A binder for this site on the DUF6598 domain-containing protein of Pooideae grasses had to cope with two kinds of surface: strands bearing aromatic and aliphatic side chains among polar ones, and a loop rich in glutamate. Covering the former excludes water favorably, whereas burying a carboxylate is costly unless it finds a partner.

Target sequence: AIVGSTLQIYSVKVAKIHGFESPLKVYGVVAARDTVDSSRNPIFLRPRNGSQILNLQDPFLHLTGPCRAIVSMNPVDIEIELKLKGATKSEDRILISKVYHYNGERLGTYLVGDMHCGIELCFQQLKQSIQATISRVRIVERDSAPFPHGGRVACFSLPHEQSEEIVMLDTKGGKMPMGKHRCLELSRKVVSVELEGRLKVMIQAYAPSGEITGGHVLFTPQKCGATKGICHLGETGVEVTVAWSLLPSPKETLPRPLPVDRIC

Starting nanobody: QVQLQESGGGLVQPGGSLRLSCAASGTPLSYFSNGWYRQAPGKERELVASIFSSGFPEYAESVEGRFTISRDNVKNTLYLQMNSLKPEDTAMYYCRDNLNGSWGQGTQVTVSS

Predicted complex (target, then binder):
Amino acid sequence: AIVGSTLQIYSVKVAKIHGFESPLKVYGVVAARDTVDSSRNPIFLRPRNGSQILNLQDPFLHLTGPCRAIVSMNPVDIEIELKLKGATKSEDRILISKVYHYNGERLGTYLVGDMHCGIELCFQQLKQSIQATISRVRIVERDSAPFPHGGRVACFSLPHEQSEEIVMLDTKGGKMPMGKHRCLELSRKVVSVELEGRLKVMIQAYAPSGEITGGHVLFTPQKCGATKGICHLGETGVEVTVAWSLLPSPKETLPRPLPVDRIC
Amino acid sequence: QVQLQESGGGLVQPGGSLRLSCAASGTPLSYFSNGWYRQAPGKERELVASIFSSGFPEYAESVEGRFTISRDNVKNTLYLQMNSLKPEDTAMYYCRDNLNGSWGQGTQVTVSS
Repeated sequence: AIVGSTLQIYSVKVAKIHGFESPLKVYGVVAARDTVDSSRNPIFLRPRNGSQILNLQDPFLHLTGPCRAIVSMNPVDIEIELKLKGATKSEDRILISKVYHYNGERLGTYLVGDMHCGIELCFQQLKQSIQATISRVRIVERDSAPFPHGGRVACFSLPHEQSEEIVMLDTKGGKMPMGKHRCLELSRKVVSVELEGRLKVMIQAYAPSGEITGGHVLFTPQKCGATKGICHLGETGVEVTVAWSLLPSPKETLPRPLPVDRIC
Repeated sequence: QVQLQESGGGLVQPGGSLRLSCAASGTPLSYFSNGWYRQAPGKERELVASIFSSGFPEYAESVEGRFTISRDNVKNTLYLQMNSLKPEDTAMYYCRDNLNGSWGQGTQVTVSS
């Protein structure tokens, strides 16, 4: 297990569309392959019956991963296999089927596509980094309901001059997904963090008036174990647990791509 | 090509207010975080405020509660409302498109009696 370079994916955006009508019903997979193992590391994964409704005013895929940090000291491929749901299965269309071969850029965007569709990947390579897993976000008080109109959990690295917020959960006015024991159900849990940096986790509750009650907790990265912190939303405490892990050792070359017959 | 143009700086008395604007072209500011930075004479450039693609802001501790960053997505313009200005806020203020690494030319803010 090592400290090393990782690739943080901030967003995946449908940047260019030709011959398709908005809104789009997008399903399929965006996944990373690094040289750690032959498994796909899904960043976006939706089955046909769970397609995302996407419009050109908000062209971002709702990310659900990665499952582990993407190790970028050696080659990384981003495999993109997206389809549009038609009225019937026979009317489905391929939106894009491409592989992006990451070229070592530290911060930027890359347009992957053809004459019909462009997918813009927004990413940052972090040096001397490790994995943080937001393993639990729990409301401390048994009788507290601080998210009556939903909420948001996000994080980012400090200093933040050149980084973007990594959204772990955003209900956008919907109900807060709650698991057992007053825990929030995050959409994604894994982020990259520089060992000598900081990780700021932000928790925000929506109000019907548009007012936002928010708090944060700041974490110092560790090479292993877990740390806890309390974020205060007014009188309510929200406990955040971050699990820290070093990176698996990568190999020099990418494994052969596996055939993909099932997305789930 | 990304282009950024700041405006709204000037001379103001302590306790006064100014509103800085940064008109952007060549990229939608709503697609990534953006920020206001400042550089006082003889000091390093420092982050003052950021606004994420989501619209949520972050502030340096020195300006928390006094400054407000905002973004108009229709006009593709970044703003910094500065209230309760202090002499230590005197600096050249720059907007930055963080995704592309582009800077504006800056606008001078001077707080003195």

None of these nanobodies was made or assayed; all structures and binding effects were computed. Numbering runs sequentially along each chain, without an antibody scheme. Mutations were always in the binder, and each candidate was built on the parent, the best design up to that point.

The first candidate combined Y31L in CDR1 with S50D in CDR2. Y31 had rested on target K13 and F60, while S50 had no lasting contact. My guess from the prediction was that the pair weakened binding. L31 only grazed target T109, E120 and C122, D50 grazed H160, and binder S33, R96 and L99 lost packing. Neither replacement seemed to find a good partner, and the start remained the parent.

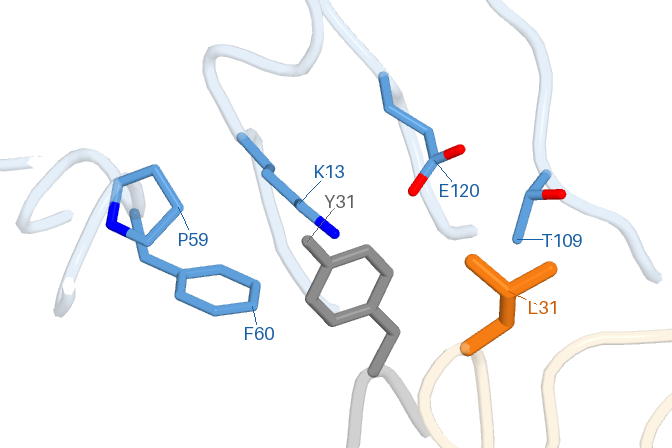
Y31L near target K13, F60, T109 and E120, with the old side chain gray, the new one orange and target residues blue. In every panel, a dashed line is a polar contact in that particular model; the text counts only contacts that most of the models share.

F32L altered the CDR1 ring lying against target Y10, C122, S163 and E164. For this variant, predicted binding strength shrank sharply. No reliable pose emerged, suggesting that leucine could not fill the space between strands and loop as the ring had.

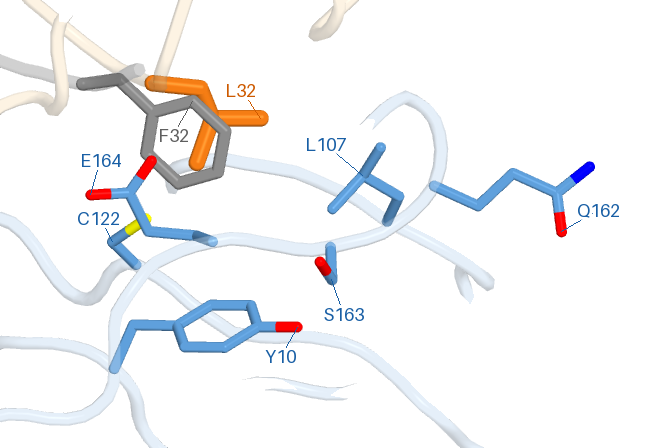
F32L with target Y10, C122, S163 and E164.

Y31K with F32S replaced both that ring and the tyrosine beside target K13 and F60. Set against the parent, its modelled binding was far inferior, and its placement uncertain. Given F32L, losing the phenylalanine could have been enough.

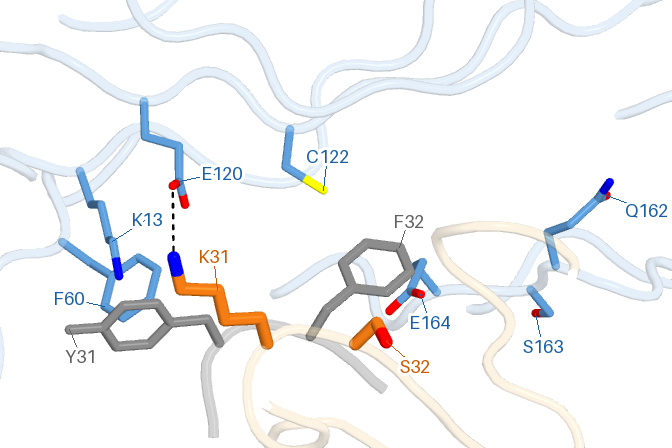
Y31K and F32S near target K13, F60, C122 and E164.

F52W enlarged the CDR2 ring that met target F156, E164 and E165. The model said this greatly weakened the interface. It offered no trustworthy pose; perhaps indole was too bulky for the gap.

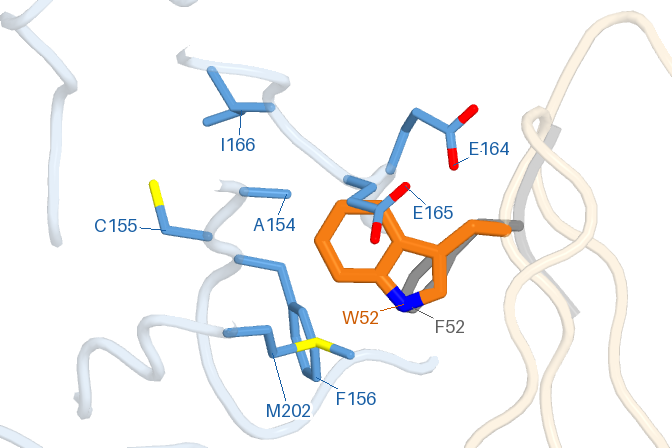
F52W overlaid on the parent's pose, near target F156, E164, E165 and M202.

S54N came with L99R in CDR3. S54 had hydrogen-bonded to target R152 and E165, and L99 had leaned on T109. The prediction suggested that binding was about unchanged. In a shifted pose, N54 packed against target R152 and bonded to Q204, while R99 bonded to T109 and touched C122. Binder F32 lost target Y10, so gains and losses may have cancelled. The parent was retained.

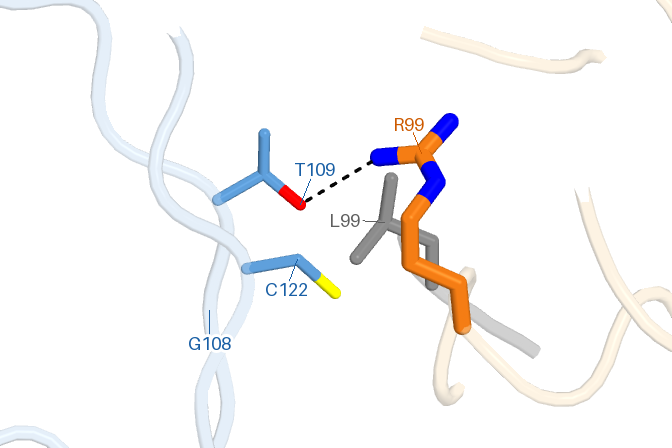
L99R with target G108, T109 and C122.

L99A shortened the same leucine beside target T109. Computed binding strength fell. Alanine scarcely reached target L107, and binder Y31 and S33 lost packing too, so a longer side chain here probably helped seat the binder.

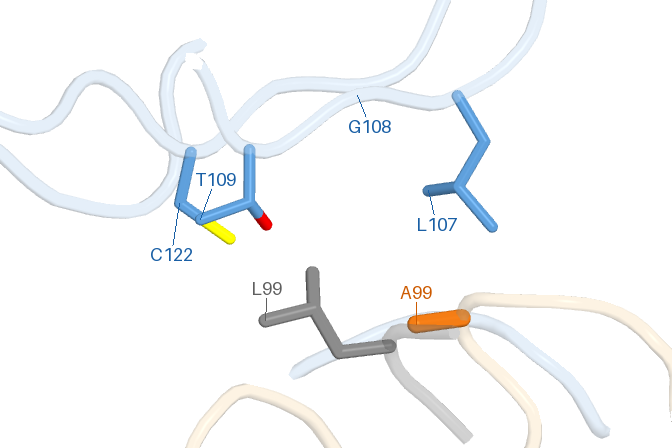
L99A with target L107, G108 and T109.

Y31R, F32Y and R96W changed the CDR1 aromatics, which spanned target K13, F60, Y10 and their neighbors, and the CDR3 arginine touching target Q162. Compared with the parent, predicted binding was much poorer. Without a dependable pose, no single mutation could be blamed.

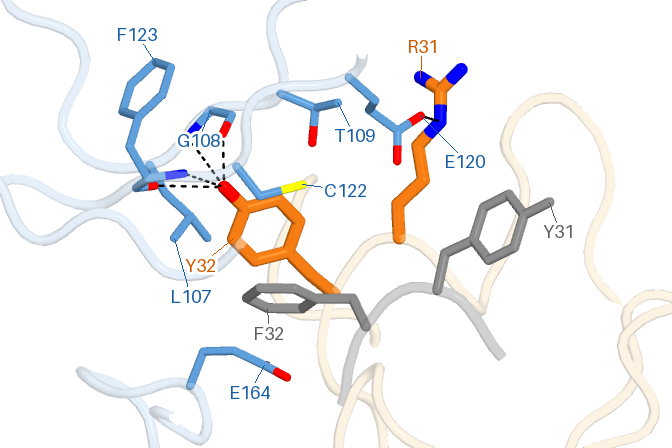
Y31R and F32Y near target T109, E120, C122 and E164.

Y31R alone replaced the tyrosine on target K13 and F60. According to the model, it strengthened the interface. R31 hydrogen-bonded to target T109 and formed a salt bridge with E120, plausibly because its long, cationic side chain suited these polar partners. This became the parent, and it pointed to F32Y, R96W or both as the previous candidate's trouble.

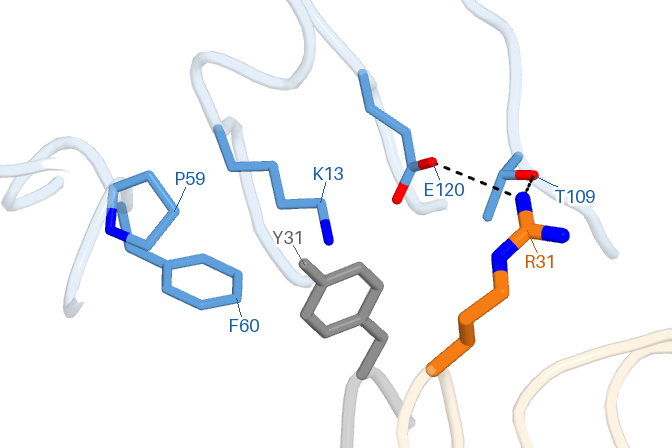
Y31R with target K13, F60, T109 and E120.

S53T, S54H and L99A followed. The CDR2 serines had bonded to target E164 and E165, respectively, and L99 had covered L107, G108 and T109. My reading of the prediction was that binding weakened severely. No pose was convincing. L99A had already been costly, and larger residues may also have crowded the glutamates.

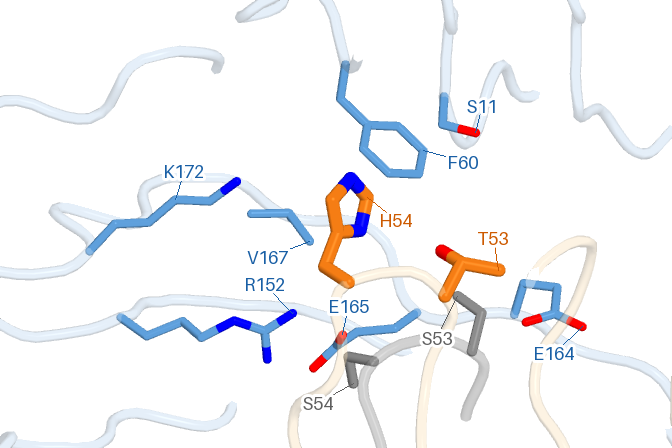
S53T and S54H near target R152, E164 and E165.

S53R, N98D and L99Y altered the serine bonded to target E164, the CDR3 asparagine bonded to the E161 backbone, and the leucine over L107 to T109. Expected binding strength dropped steeply, with no settled pose. An aspartate beside the acidic loop was one possible cause.

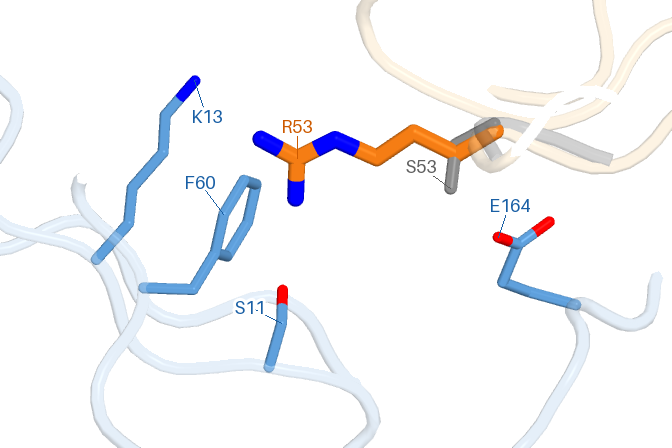
S53R overlaid on the parent's pose, near target S11, K13, F60 and E164.

S33A and N34S in CDR1 were joined by N100T in CDR3. Only S33 had made steady contacts, bonding to the backbone of target S163 and, through its own backbone, to E164. Set against the parent, modelled binding was superior. A33 kept the backbone bond and packed on E164, while S34 and T100 made no lasting contact. Binder F52 gained target M202, and S54 regained R152. A methyl may have fitted the loop more snugly, though no mutation was isolated. All three were carried forward.

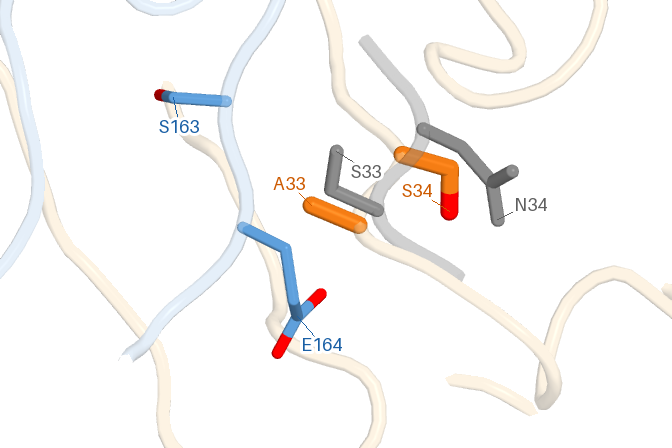
S33A and N34S with target S163 and E164.

F32K and F52G removed the rings contacting target Y10, L107 and C122 on one side and F156 and M202 on the other. The model indicated a far weaker interface and could not place the binder reliably. Lost hydrophobic packing was the likely reason.

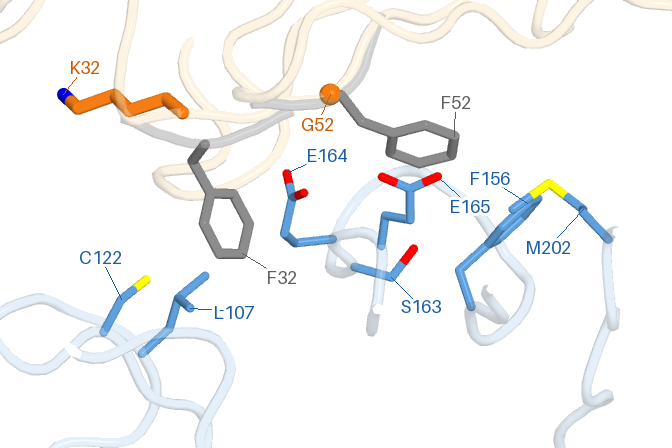
F32K and F52G overlaid on the parent's pose, near target L107, C122, F156 and M202.

F52M and S53Y changed the ring against target F156 and M202 and the serine bonded to E164. I inferred from the prediction that binding was greatly weakened. The pose was unresolved; methionine lacks a flat face, and tyrosine may have been too large for the serine's place.

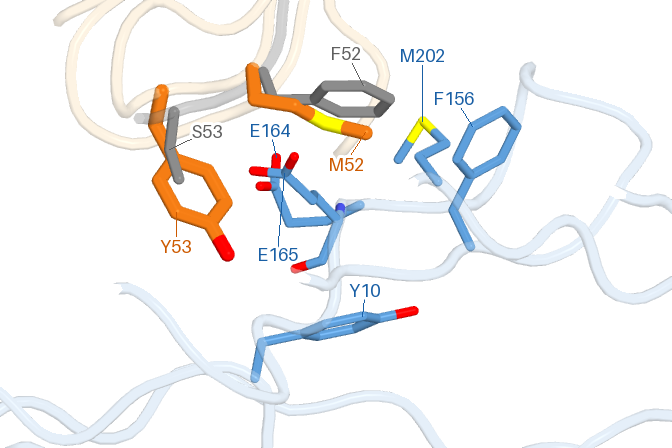
F52M and S53Y overlaid on the parent's pose, near target F156, E164 and M202.

R31E, F32R and S53I replaced the arginine paired with target E120, the ring beside Y10 and C122, and the serine bonded to E164. Predicted binding strength shrank greatly. E31 sat near the like charge of target E120. R32 kept much of the packing and bonded to the backbone of target G108, F123 and Q162, while I53 touched F60 and E164 but lost the side-chain bond. Repulsion and a buried charge may have outweighed the new contacts.

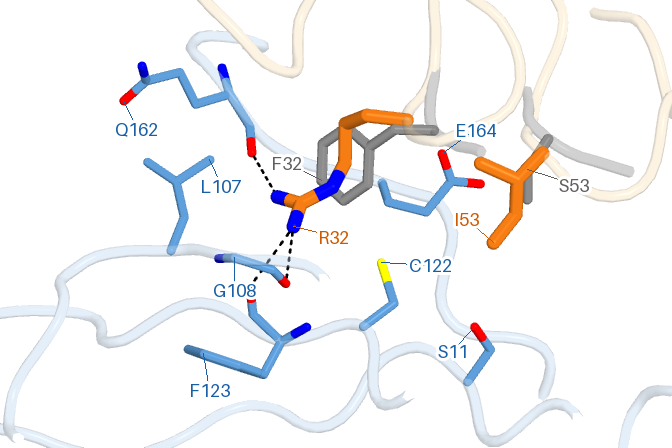
F32R and S53I with target G108, C122, F123, Q162 and E164.

E58I changed a CDR2 glutamate that had packed on target F156 and K200 and formed a salt bridge with the lysine. Its computed binding was practically indistinguishable from the parent's. I58 kept only F156, and binder F52 lost target M202. The salt bridge appeared dispensable, but the parent stayed.

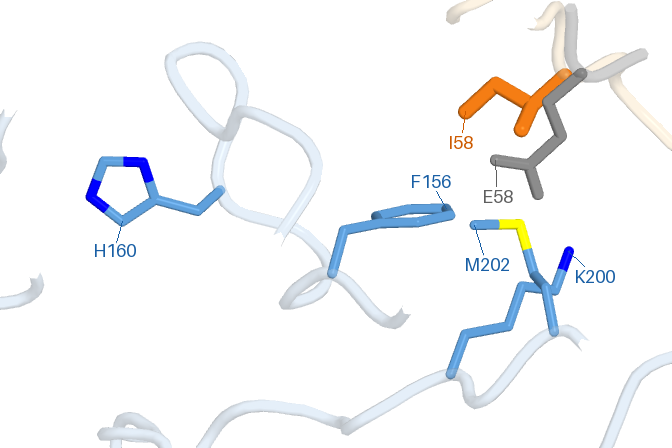
E58I with target F156, K200 and M202.

F56G and N98I removed a CDR2 ring lying on target R152, Q204, Y206 and I212, and an amide bonded to the H160 and S163 backbone. The model said the interface was much weaker. The pose moved, G56 made no lasting contact, and I98 merely brushed target L107 and Q162. Either loss could have loosened the grip.

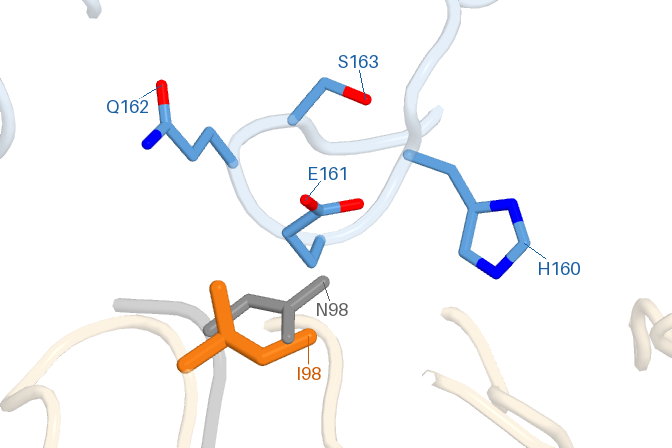
N98I with target H160, E161, Q162 and S163.

E58I returned with G101R in CDR3, replacing the partner of target K200 and a glycine without steady contacts. My guess from the model was that the pair strengthened binding. I58 packed on target F156 and M202, and binder S50 and F52 gained packing on H160, although R31 lost its salt bridge. As E58I alone had been neutral, G101R appeared to make the difference, perhaps jointly with I58. R101 only skimmed target L107 and Q162, so its contacts did not explain the gain. Both mutations were kept.

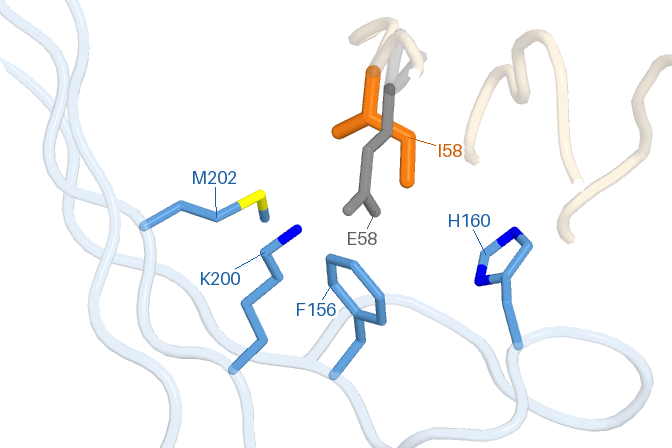
E58I with target F156, H160, K200 and M202.

That candidate was the best overall, carrying Y31R, S33A, N34S, E58I, N100T and G101R. Its modelled interface was confident, and its predicted binding far better than the start's.

Final nanobody: QVQLQESGGGLVQPGGSLRLSCAASGTPLSRFASGWYRQAPGKERELVASIFSSGFPIYAESVEGRFTISRDNVKNTLYLQMNSLKPEDTAMYYCRDNLTRSWGQGTQVTVSS

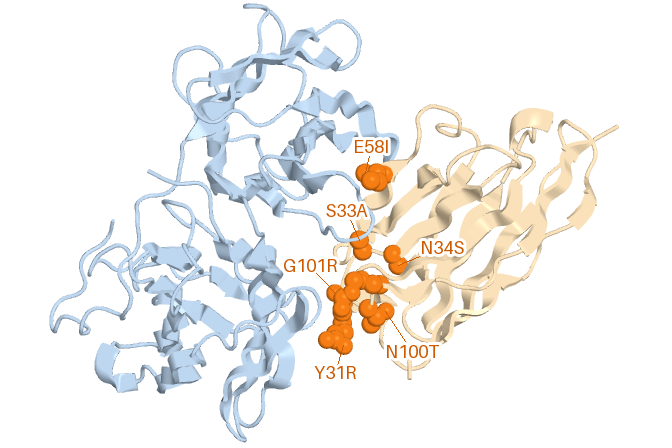
The final complex, with the target pale blue, the binder pale orange and side chains differing from the start as orange spheres.

The predictions favored a binder that held the target's H160–E165 loop while covering the strands nearby. Phenylalanine suited binder position 32 against target Y10, L107 and C122, position 52 against F156 and M202, and probably position 56 against R152 and I212. Around the loop, they favored small residues, with A33 and S53 at target E164 and S54 at E165, and the polar side chains of binder R96 and N98 bonding to its backbone. At the edges, they favored arginine at 31 and a side chain longer than alanine at 99, both near target T109, plus I58 together with R101.

They argued against replacing F32 or F52, even conservatively. More tentatively, since these changes came in combinations, they disfavored enlarging S53, removing F56 or N98, and placing acidic residues near target E120 or the glutamate-rich loop.